The target is a DUF7768 domain-containing protein from the Terrabacteria group: MTTTATLDYGIPRLNEKGYRDPTAYKALKLVQQAEFGHRPLTYICSPYSGDIEANTKTAQDLSAYAVQCRKIPLAPHLLFPQFMNDGDVWERELAMHFNRVLLSKCEAMWVYTPRVSKGMRLEIEWAHQLDIPISYFDHNFEEVCLDD

The starting binder is a nanobody of 126 residues: QVQLQESGGGLVMTGGSLRLSCAVSGRSLSNYPMAWFRQAPGKEREFVSGMDWDGSSTYSADSVKDRFTISRDKTKNTVYLQMNSLKPEDTAVYYCAAALVKYFSLYELPKMYAYWGQGTQVTVSS

Backbone model:
Amino acid sequence: MTTTATLDYGIPRLNEKGYRDPTAYKALKLVQQAEFGHRPLTYICSPYSGDIEANTKTAQDLSAYAVQCRKIPLAPHLLFPQFMNDGDVWERELAMHFNRVLLSKCEAMWVYTPRVSKGMRLEIEWAHQLDIPISYFDHNFEEVCLDD
Amino acid sequence: QVQLQESGGGLVMTGGSLRLSCAVSGRSLSNYPMAWFRQAPGKEREFVSGMDWDGSSTYSADSVKDRFTISRDKTKNTVYLQMNSLKPEDTAVYYCAAALVKYFSLYELPKMYAYWGQGTQVTVSS
Repeated sequence: MTTTATLDYGIPRLNEKGYRDPTAYKALKLVQQAEFGHRPLTYICSPYSGDIEANTKTAQDLSAYAVQCRKIPLAPHLLFPQFMNDGDVWERELAMHFNRVLLSKCEAMWVYTPRVSKGMRLEIEWAHQLDIPISYFDHNFEEVCLDD
Repeated sequence: QVQLQESGGGLVMTGGSLRLSCAVSGRSLSNYPMAWFRQAPGKEREFVSGMDWDGSSTYSADSVKDRFTISRDKTKNTVYLQMNSLKPEDTAVYYCAAALVKYFSLYELPKMYAYWGQGTQVTVSS
């Protein structure tokens, strides 16, 4: 199997002699980043419980807007409910643990402010603890200041 | 790089018709939701009509429903807005817009659209 494809996200860390080559790796990474640009991994914080259909559409729309803003959206509540039971206390707690782990990998959090659930307040508190910058958005996706 | 260029605007009498065109260059239309917006002097940009990424569904603002029809021609990479029964209230600069992503539900929100044309003026006189 060959892995010599061009800059398709498979940048080797080892040179032809099998040693690490951080200078070559960094140079190739910069070329790839210039082609696509760096896009921060951005946690999408929006409601899920209640009107699940409407809340799922909100999460999808905010995620789509994040893509347009050149972010990498991460919306765990678009993923985990597809195969985990939100009505089961243990599975819900496990999913919240997954969310915290995923948030710890993010560079930013985007919060949908019109409906802030208890789960969202916990996620916001986690972002503060992790020193992750938070942006707040109204129902038209205009960024707002929450000084209340 | 995607570029959108509107054409077909102009002066028309009340009750008349116009067809706006939006030529898309840089990439194929086949995977982009498309929309028309308009902006009258002193007003915010408002949604007119749009279509999903494959053209299977179209949407229109209530104020233009049954009078305006959005369509596309994939071979010419062009989106159209057929405007019938024009009213003075339809006077505005009309903008073509394209989304970067395939799926979203807030199709009336300008922020959901990544690419915009320069606009074409439509003036409806009494």

The site has two parts. The target's K57, Q60, D61, A64, Y65, V67 and Q68 are helical, while its H139, N140, F141 and E142 lie in a loop. The nanobody reaches both with CDR3, and its residues are numbered sequentially along the chain, not by an antibody scheme. Nothing here was measured, as all structures and effects on binding come from computation. Each trial makes one substitution in the baseline, the best design so far.

What does L109D do in CDR3, where the leucine rests against the target's N140 and F141? Predicted affinity decreases sharply, and the starting design remains the baseline. The variant has no reliable pose, so its contacts are unknown. A short, charged aspartate is probably a poor partner for the ring of F141, and the target's nearby E142 may repel it.

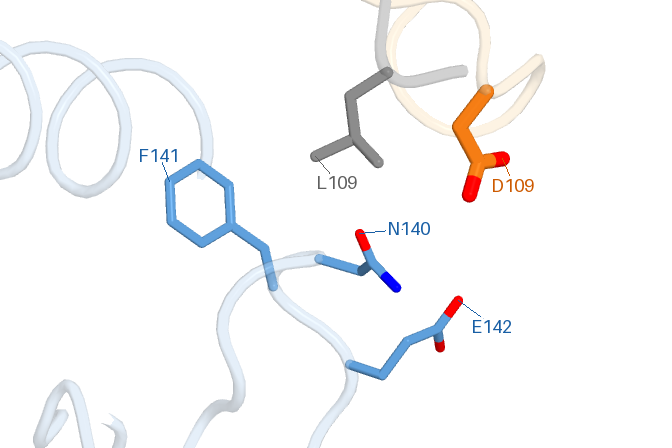
L109D is shown near the target's N140, F141 and E142, with the old side chain in gray, the new one in orange and target residues in blue. Each close-up shows one of several predicted models, with close polar atoms joined by dashes; the text counts only contacts that most of the models share.

How does S105L fare? This CDR3 serine lies against the target's K57 and hydrogen bonds to its D61 through both backbone and side chain. The variant is expected to be a much weaker binder and is set aside. It cannot be placed on the target with confidence, but leucine has no hydroxyl to offer D61 and would push nonpolar bulk between charged residues.

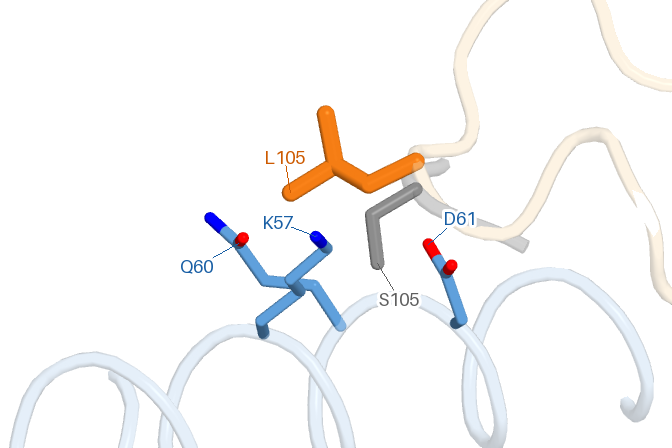
S105L is shown with the target's K57, Q60 and D61.

What follows from L106P, at a CDR3 leucine that touches the target's D61 and F141 and makes a backbone hydrogen bond to D61? Predicted affinity is about the same, so the baseline stands. Proline still touches D61 but loses F141 and, having no backbone NH, the hydrogen bond. Other contacts shift: the binder's K111 gains a bond to the backbone of the target's F141, and the binder's M112 moves its packing from D61 to A64. Gains and losses may roughly cancel.

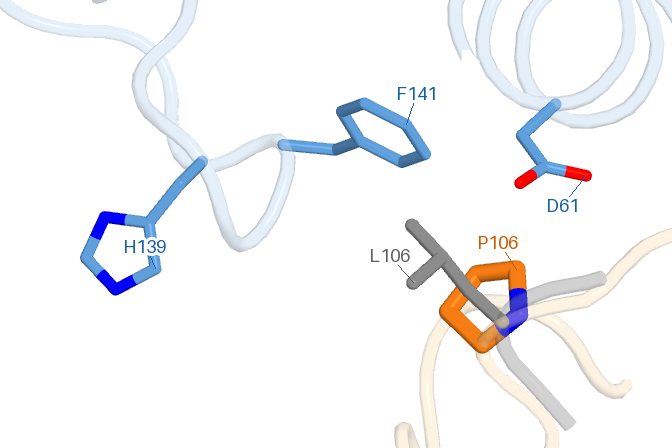
L106P is shown with the target's D61, H139 and F141.

What about L109T, again replacing the leucine that lies on the target's N140 and F141? The substitution is computed to be unfavorable and is not kept. No dependable pose emerges. Threonine is uncharged, which suggests that the trouble with aspartate goes beyond charge: both are shorter and more polar than leucine, and may cover F141 poorly.

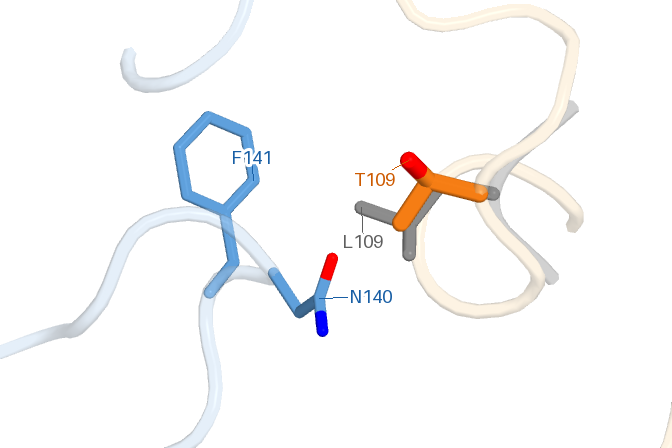
L109T is shown beside the target's N140 and F141.

What is the effect of Y113G, at a CDR3 tyrosine whose backbone hydrogen bonds to the target's Q68? The modelled interaction gets far weaker, and the tyrosine stays. The variant's position on the target is uncertain. Glycine could in principle make the same backbone bond, so the ring may matter for holding CDR3 in shape.

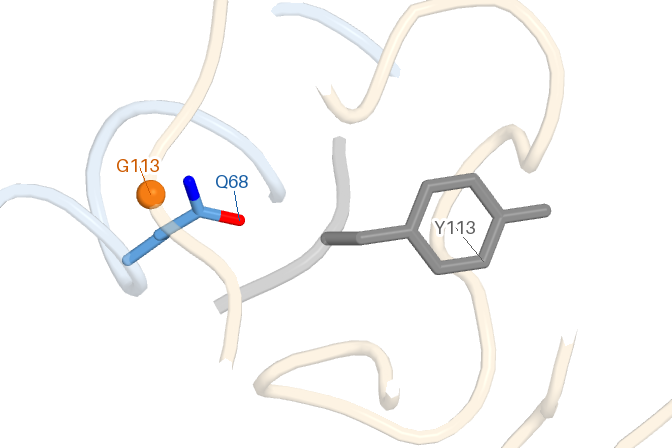
Y113G is shown near the target's Q68, with the variant laid onto the earlier design's pose.

And Y113R, at the same tyrosine with its backbone bond to the target's Q68? This is expected to hurt a great deal, leaving the baseline unchanged. Again there is no trustworthy pose. Since a long side chain serves no better than none, the position seems to need something more particular, perhaps the flat aromatic ring.

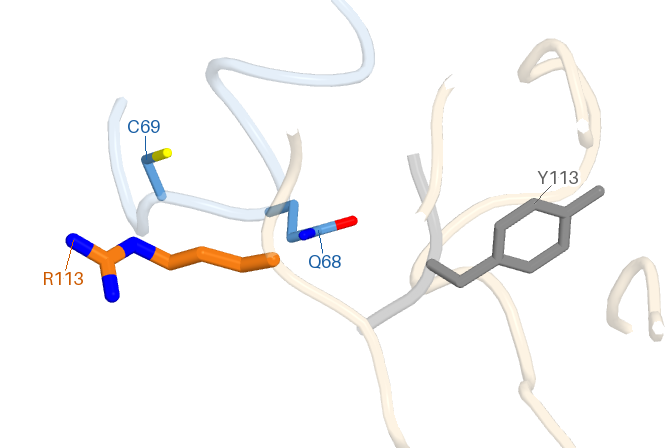
Y113R is shown near the target's Q68 and C69, with the variant laid onto the earlier design's pose.

What happens with L106R, replacing the leucine that packs against the target's D61 and F141 and bonds to D61 through its backbone? Predicted affinity increases, and this variant becomes the baseline. Arginine keeps the backbone bond and the packing on D61. It gives up F141 but reaches the target's H139, packing against it and hydrogen bonding to its backbone and side chain, as well as to N140. The binder's K111 also loses touch with F141. The gain probably comes from a long side chain, rich in hydrogen bond donors, that links the helical part of the site to the polar groups of the loop.

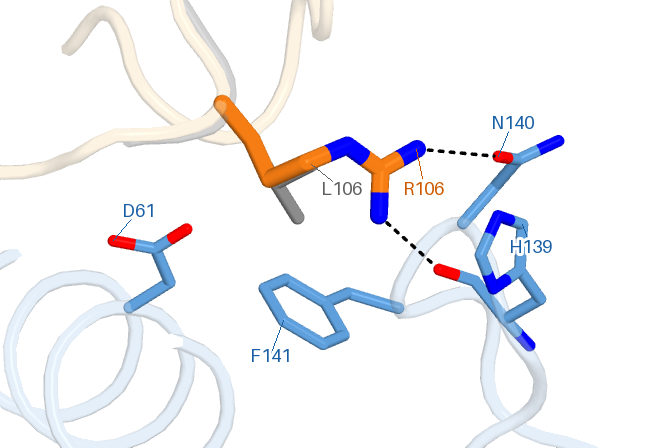
L106R is shown with the target's D61, H139, N140 and F141.

How does the design respond to F104G, at a CDR3 phenylalanine that only grazes the target's D61 and A64? The modelled interaction gets stronger, and G104 joins R106 in the baseline. Glycine makes a backbone hydrogen bond to D61. Elsewhere, the binder's K111 regains its packing on F141, while its A114 loses a backbone bond to the target's Q68. The ring apparently contributed little, and removing it may let the main chain turn or draw close enough to engage D61.

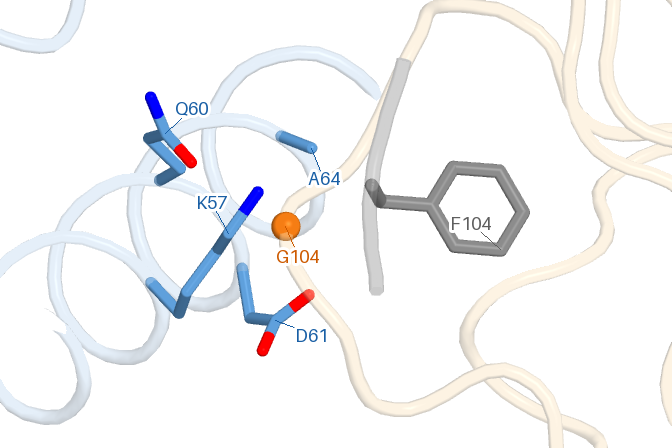
F104G is shown with the target's K57, Q60, D61 and A64.

What does S57K do in the binder's CDR2, where the serine has no consistent contact with the target? It is computed to be roughly neutral and is not carried forward. Lysine finds no lasting partner either, although the binder's L100 in CDR3 loses its contact with the target's Q68. The added charge is probably too far from the interface to matter.

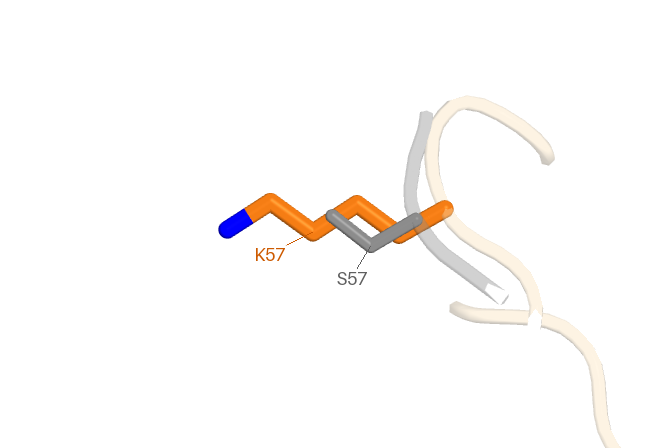
S57K is shown with no target residue close enough to be drawn.

How about S105N, at the serine that touches the target's K57 and hydrogen bonds to D61 with its backbone and hydroxyl? The variant is expected to be a weaker binder, so serine is retained. Asparagine keeps the K57 contact and both kinds of bond to D61, and adds packing on D61 and a hydrogen bond to the target's Q60. These contacts do not explain the decline. The larger amide may fit less comfortably, and extra contacts alone are no guarantee of a better design.

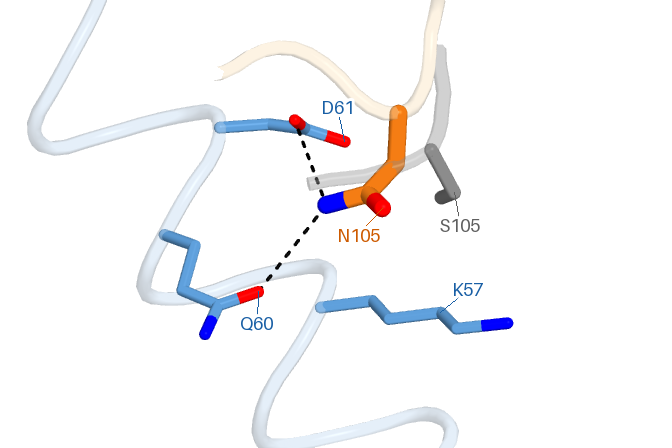
S105N is shown with the target's K57, Q60 and D61.

What comes of Y107L, at a CDR3 tyrosine that makes no regular contact with the target? Predicted affinity decreases steeply, and the substitution is dropped. Leucine stays clear of the target too, but the binder's G104 loses its backbone bond to D61. The tyrosine may therefore brace the stretch of CDR3 that faces D61, supporting the interface without being part of it.

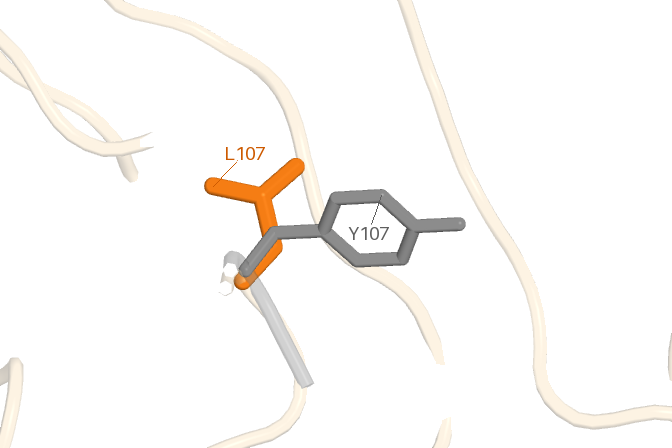
Y107L is shown without target residues, as none lies near enough.

How does L109H compare with the leucine packed on the target's N140 and F141? It is expected to hurt, and the baseline holds. Histidine packs on N140 and hydrogen bonds to its backbone, but leaves F141. The binder's R106 trades its bond to N140 for a salt bridge with D61 and a hydrogen bond to the target's Y112, and the binder's L100 comes away from Q68. The new polar contacts apparently do not make up for those lost, including the nonpolar one with F141.

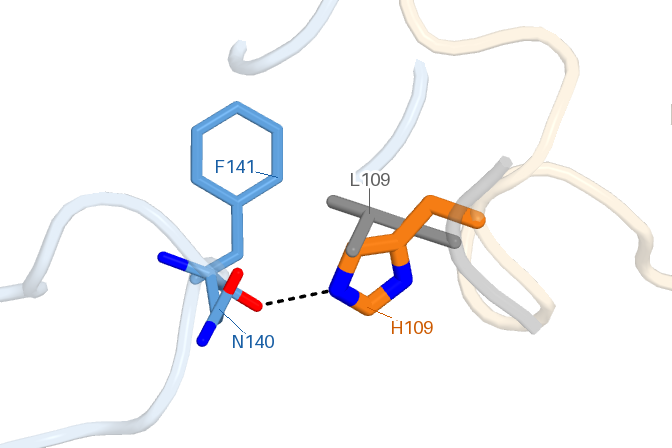
L109H is shown beside the target's N140 and F141.

What does S105K bring to the serine's place against the target's K57, where it hydrogen bonds to D61? The substitution is computed to be strongly unfavorable and is discarded. Lysine keeps the K57 contact and the backbone bond, but loses the side-chain bond to D61 and forms no salt bridge in exchange. The binder's L100 also loses Q68. A positive charge beside K57 may be costly, and together with leucine and asparagine this suggests a spot suited to a small, polar side chain.

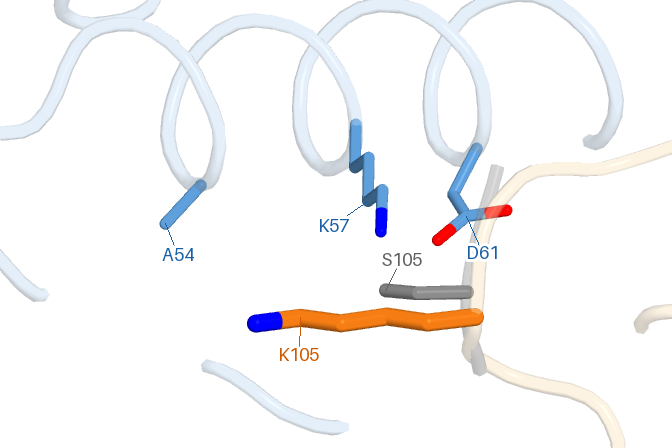
S105K is shown with the target's A54, K57 and D61.

What happens with Y113W, at a tyrosine that in the current baseline only brushes the target's Q68? The modelled interaction gets weaker, so Y113 remains. Tryptophan's contact with Q68 is just as faint, and the binder's V101 loses its packing on the target's V67. An aromatic ring alone is apparently not enough. Considering glycine and arginine as well, tyrosine's particular size and shape may help arrange CDR3.

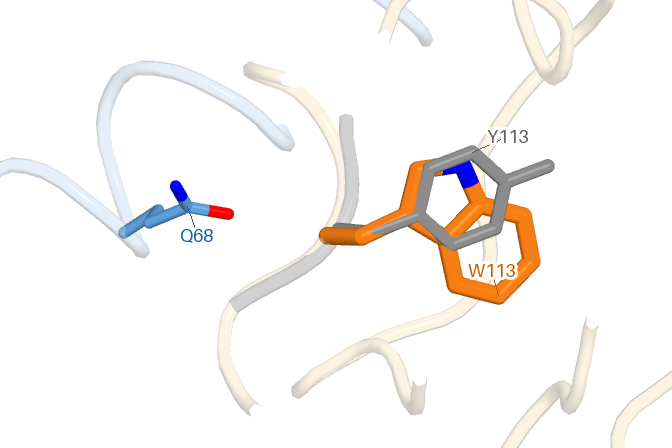
Y113W is shown near the target's Q68.

And L109W, in place of the leucine on the target's N140 and F141? The variant is expected to be a far weaker binder and is not adopted. Tryptophan touches both residues and H139 as well. The binder's R106 loses its bond to N140 while gaining a salt bridge with D61, and the binder's K111 bonds to the backbone of N140. Covering F141 is thus not sufficient. The bulky ring may crowd the arginine, though the contacts do not fully account for so large a drop.

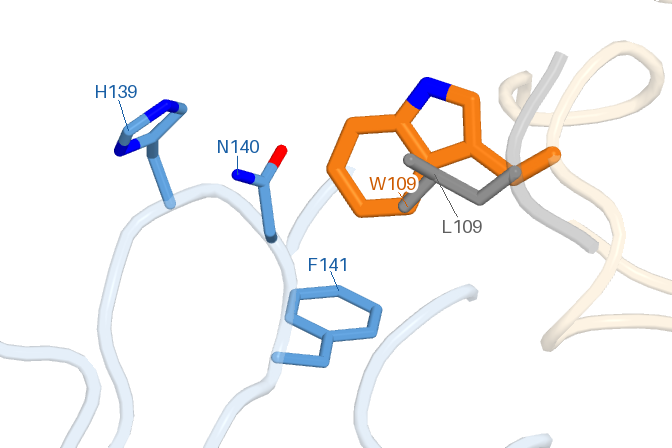
L109W is shown with the target's H139, N140 and F141.

What is the result of G104K, at the glycine whose backbone bonds to the target's D61? Predicted affinity decreases greatly, and glycine stays. Lysine preserves that bond and packs against the target's K57 and Q60. The binder's L100 loses V67, while its R27 gains a salt bridge with the target's E35, outside the main site. Repulsion from K57 may contribute, and since glycine also outperforms phenylalanine, the position probably benefits from small size or backbone flexibility.

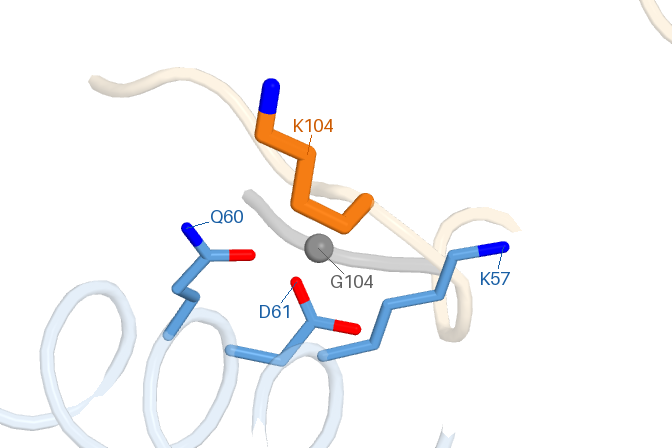
G104K is shown with the target's K57, Q60 and D61.

The best design overall carries F104G/L106R. It is expected to be a much stronger binder than the starting nanobody, although its modelled interface is only moderately certain. Its sequence is: QVQLQESGGGLVMTGGSLRLSCAVSGRSLSNYPMAWFRQAPGKEREFVSGMDWDGSSTYSADSVKDRFTISRDKTKNTVYLQMNSLKPEDTAVYYCAAALVKYGSRYELPKMYAYWGQGTQVTVSS

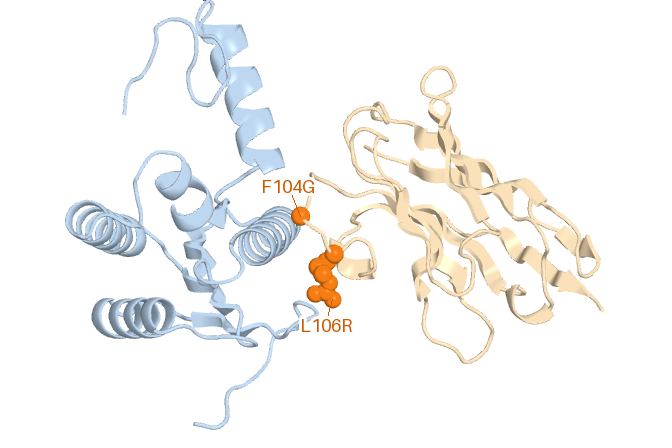
The whole final complex is shown with the target in pale blue, the binder in pale orange and the F104G/L106R substitutions as orange spheres.

For this target, the predictions favor a CDR3 that gathers around D61, with backbone hydrogen bonds from binder positions 104, 105 and 106. Of the residues tried, they favor glycine at 104 for its compactness, serine at 105 for its small hydroxyl side chain, and arginine at 106 to reach the target's H139 and N140. At 109 they favor leucine, a medium-sized nonpolar side chain against N140 and F141.

The rest of the modelled interface is untested by substitution. The binder's L100, V101 and A114 lie along the target's A64, V67 and Q68, and its M112 packs on D61 and F141. Its K111 rests on Y65 and F141, makes a backbone bond to Q68 and forms a salt bridge with E142.

The predictions argue against larger side chains at 104 and 105, especially lysine near the target's K57, and against polar or oversized residues at 109. They also favor keeping the binder's Y107 and Y113, which have little direct contact with the target but may hold CDR3 in the shape this site requires.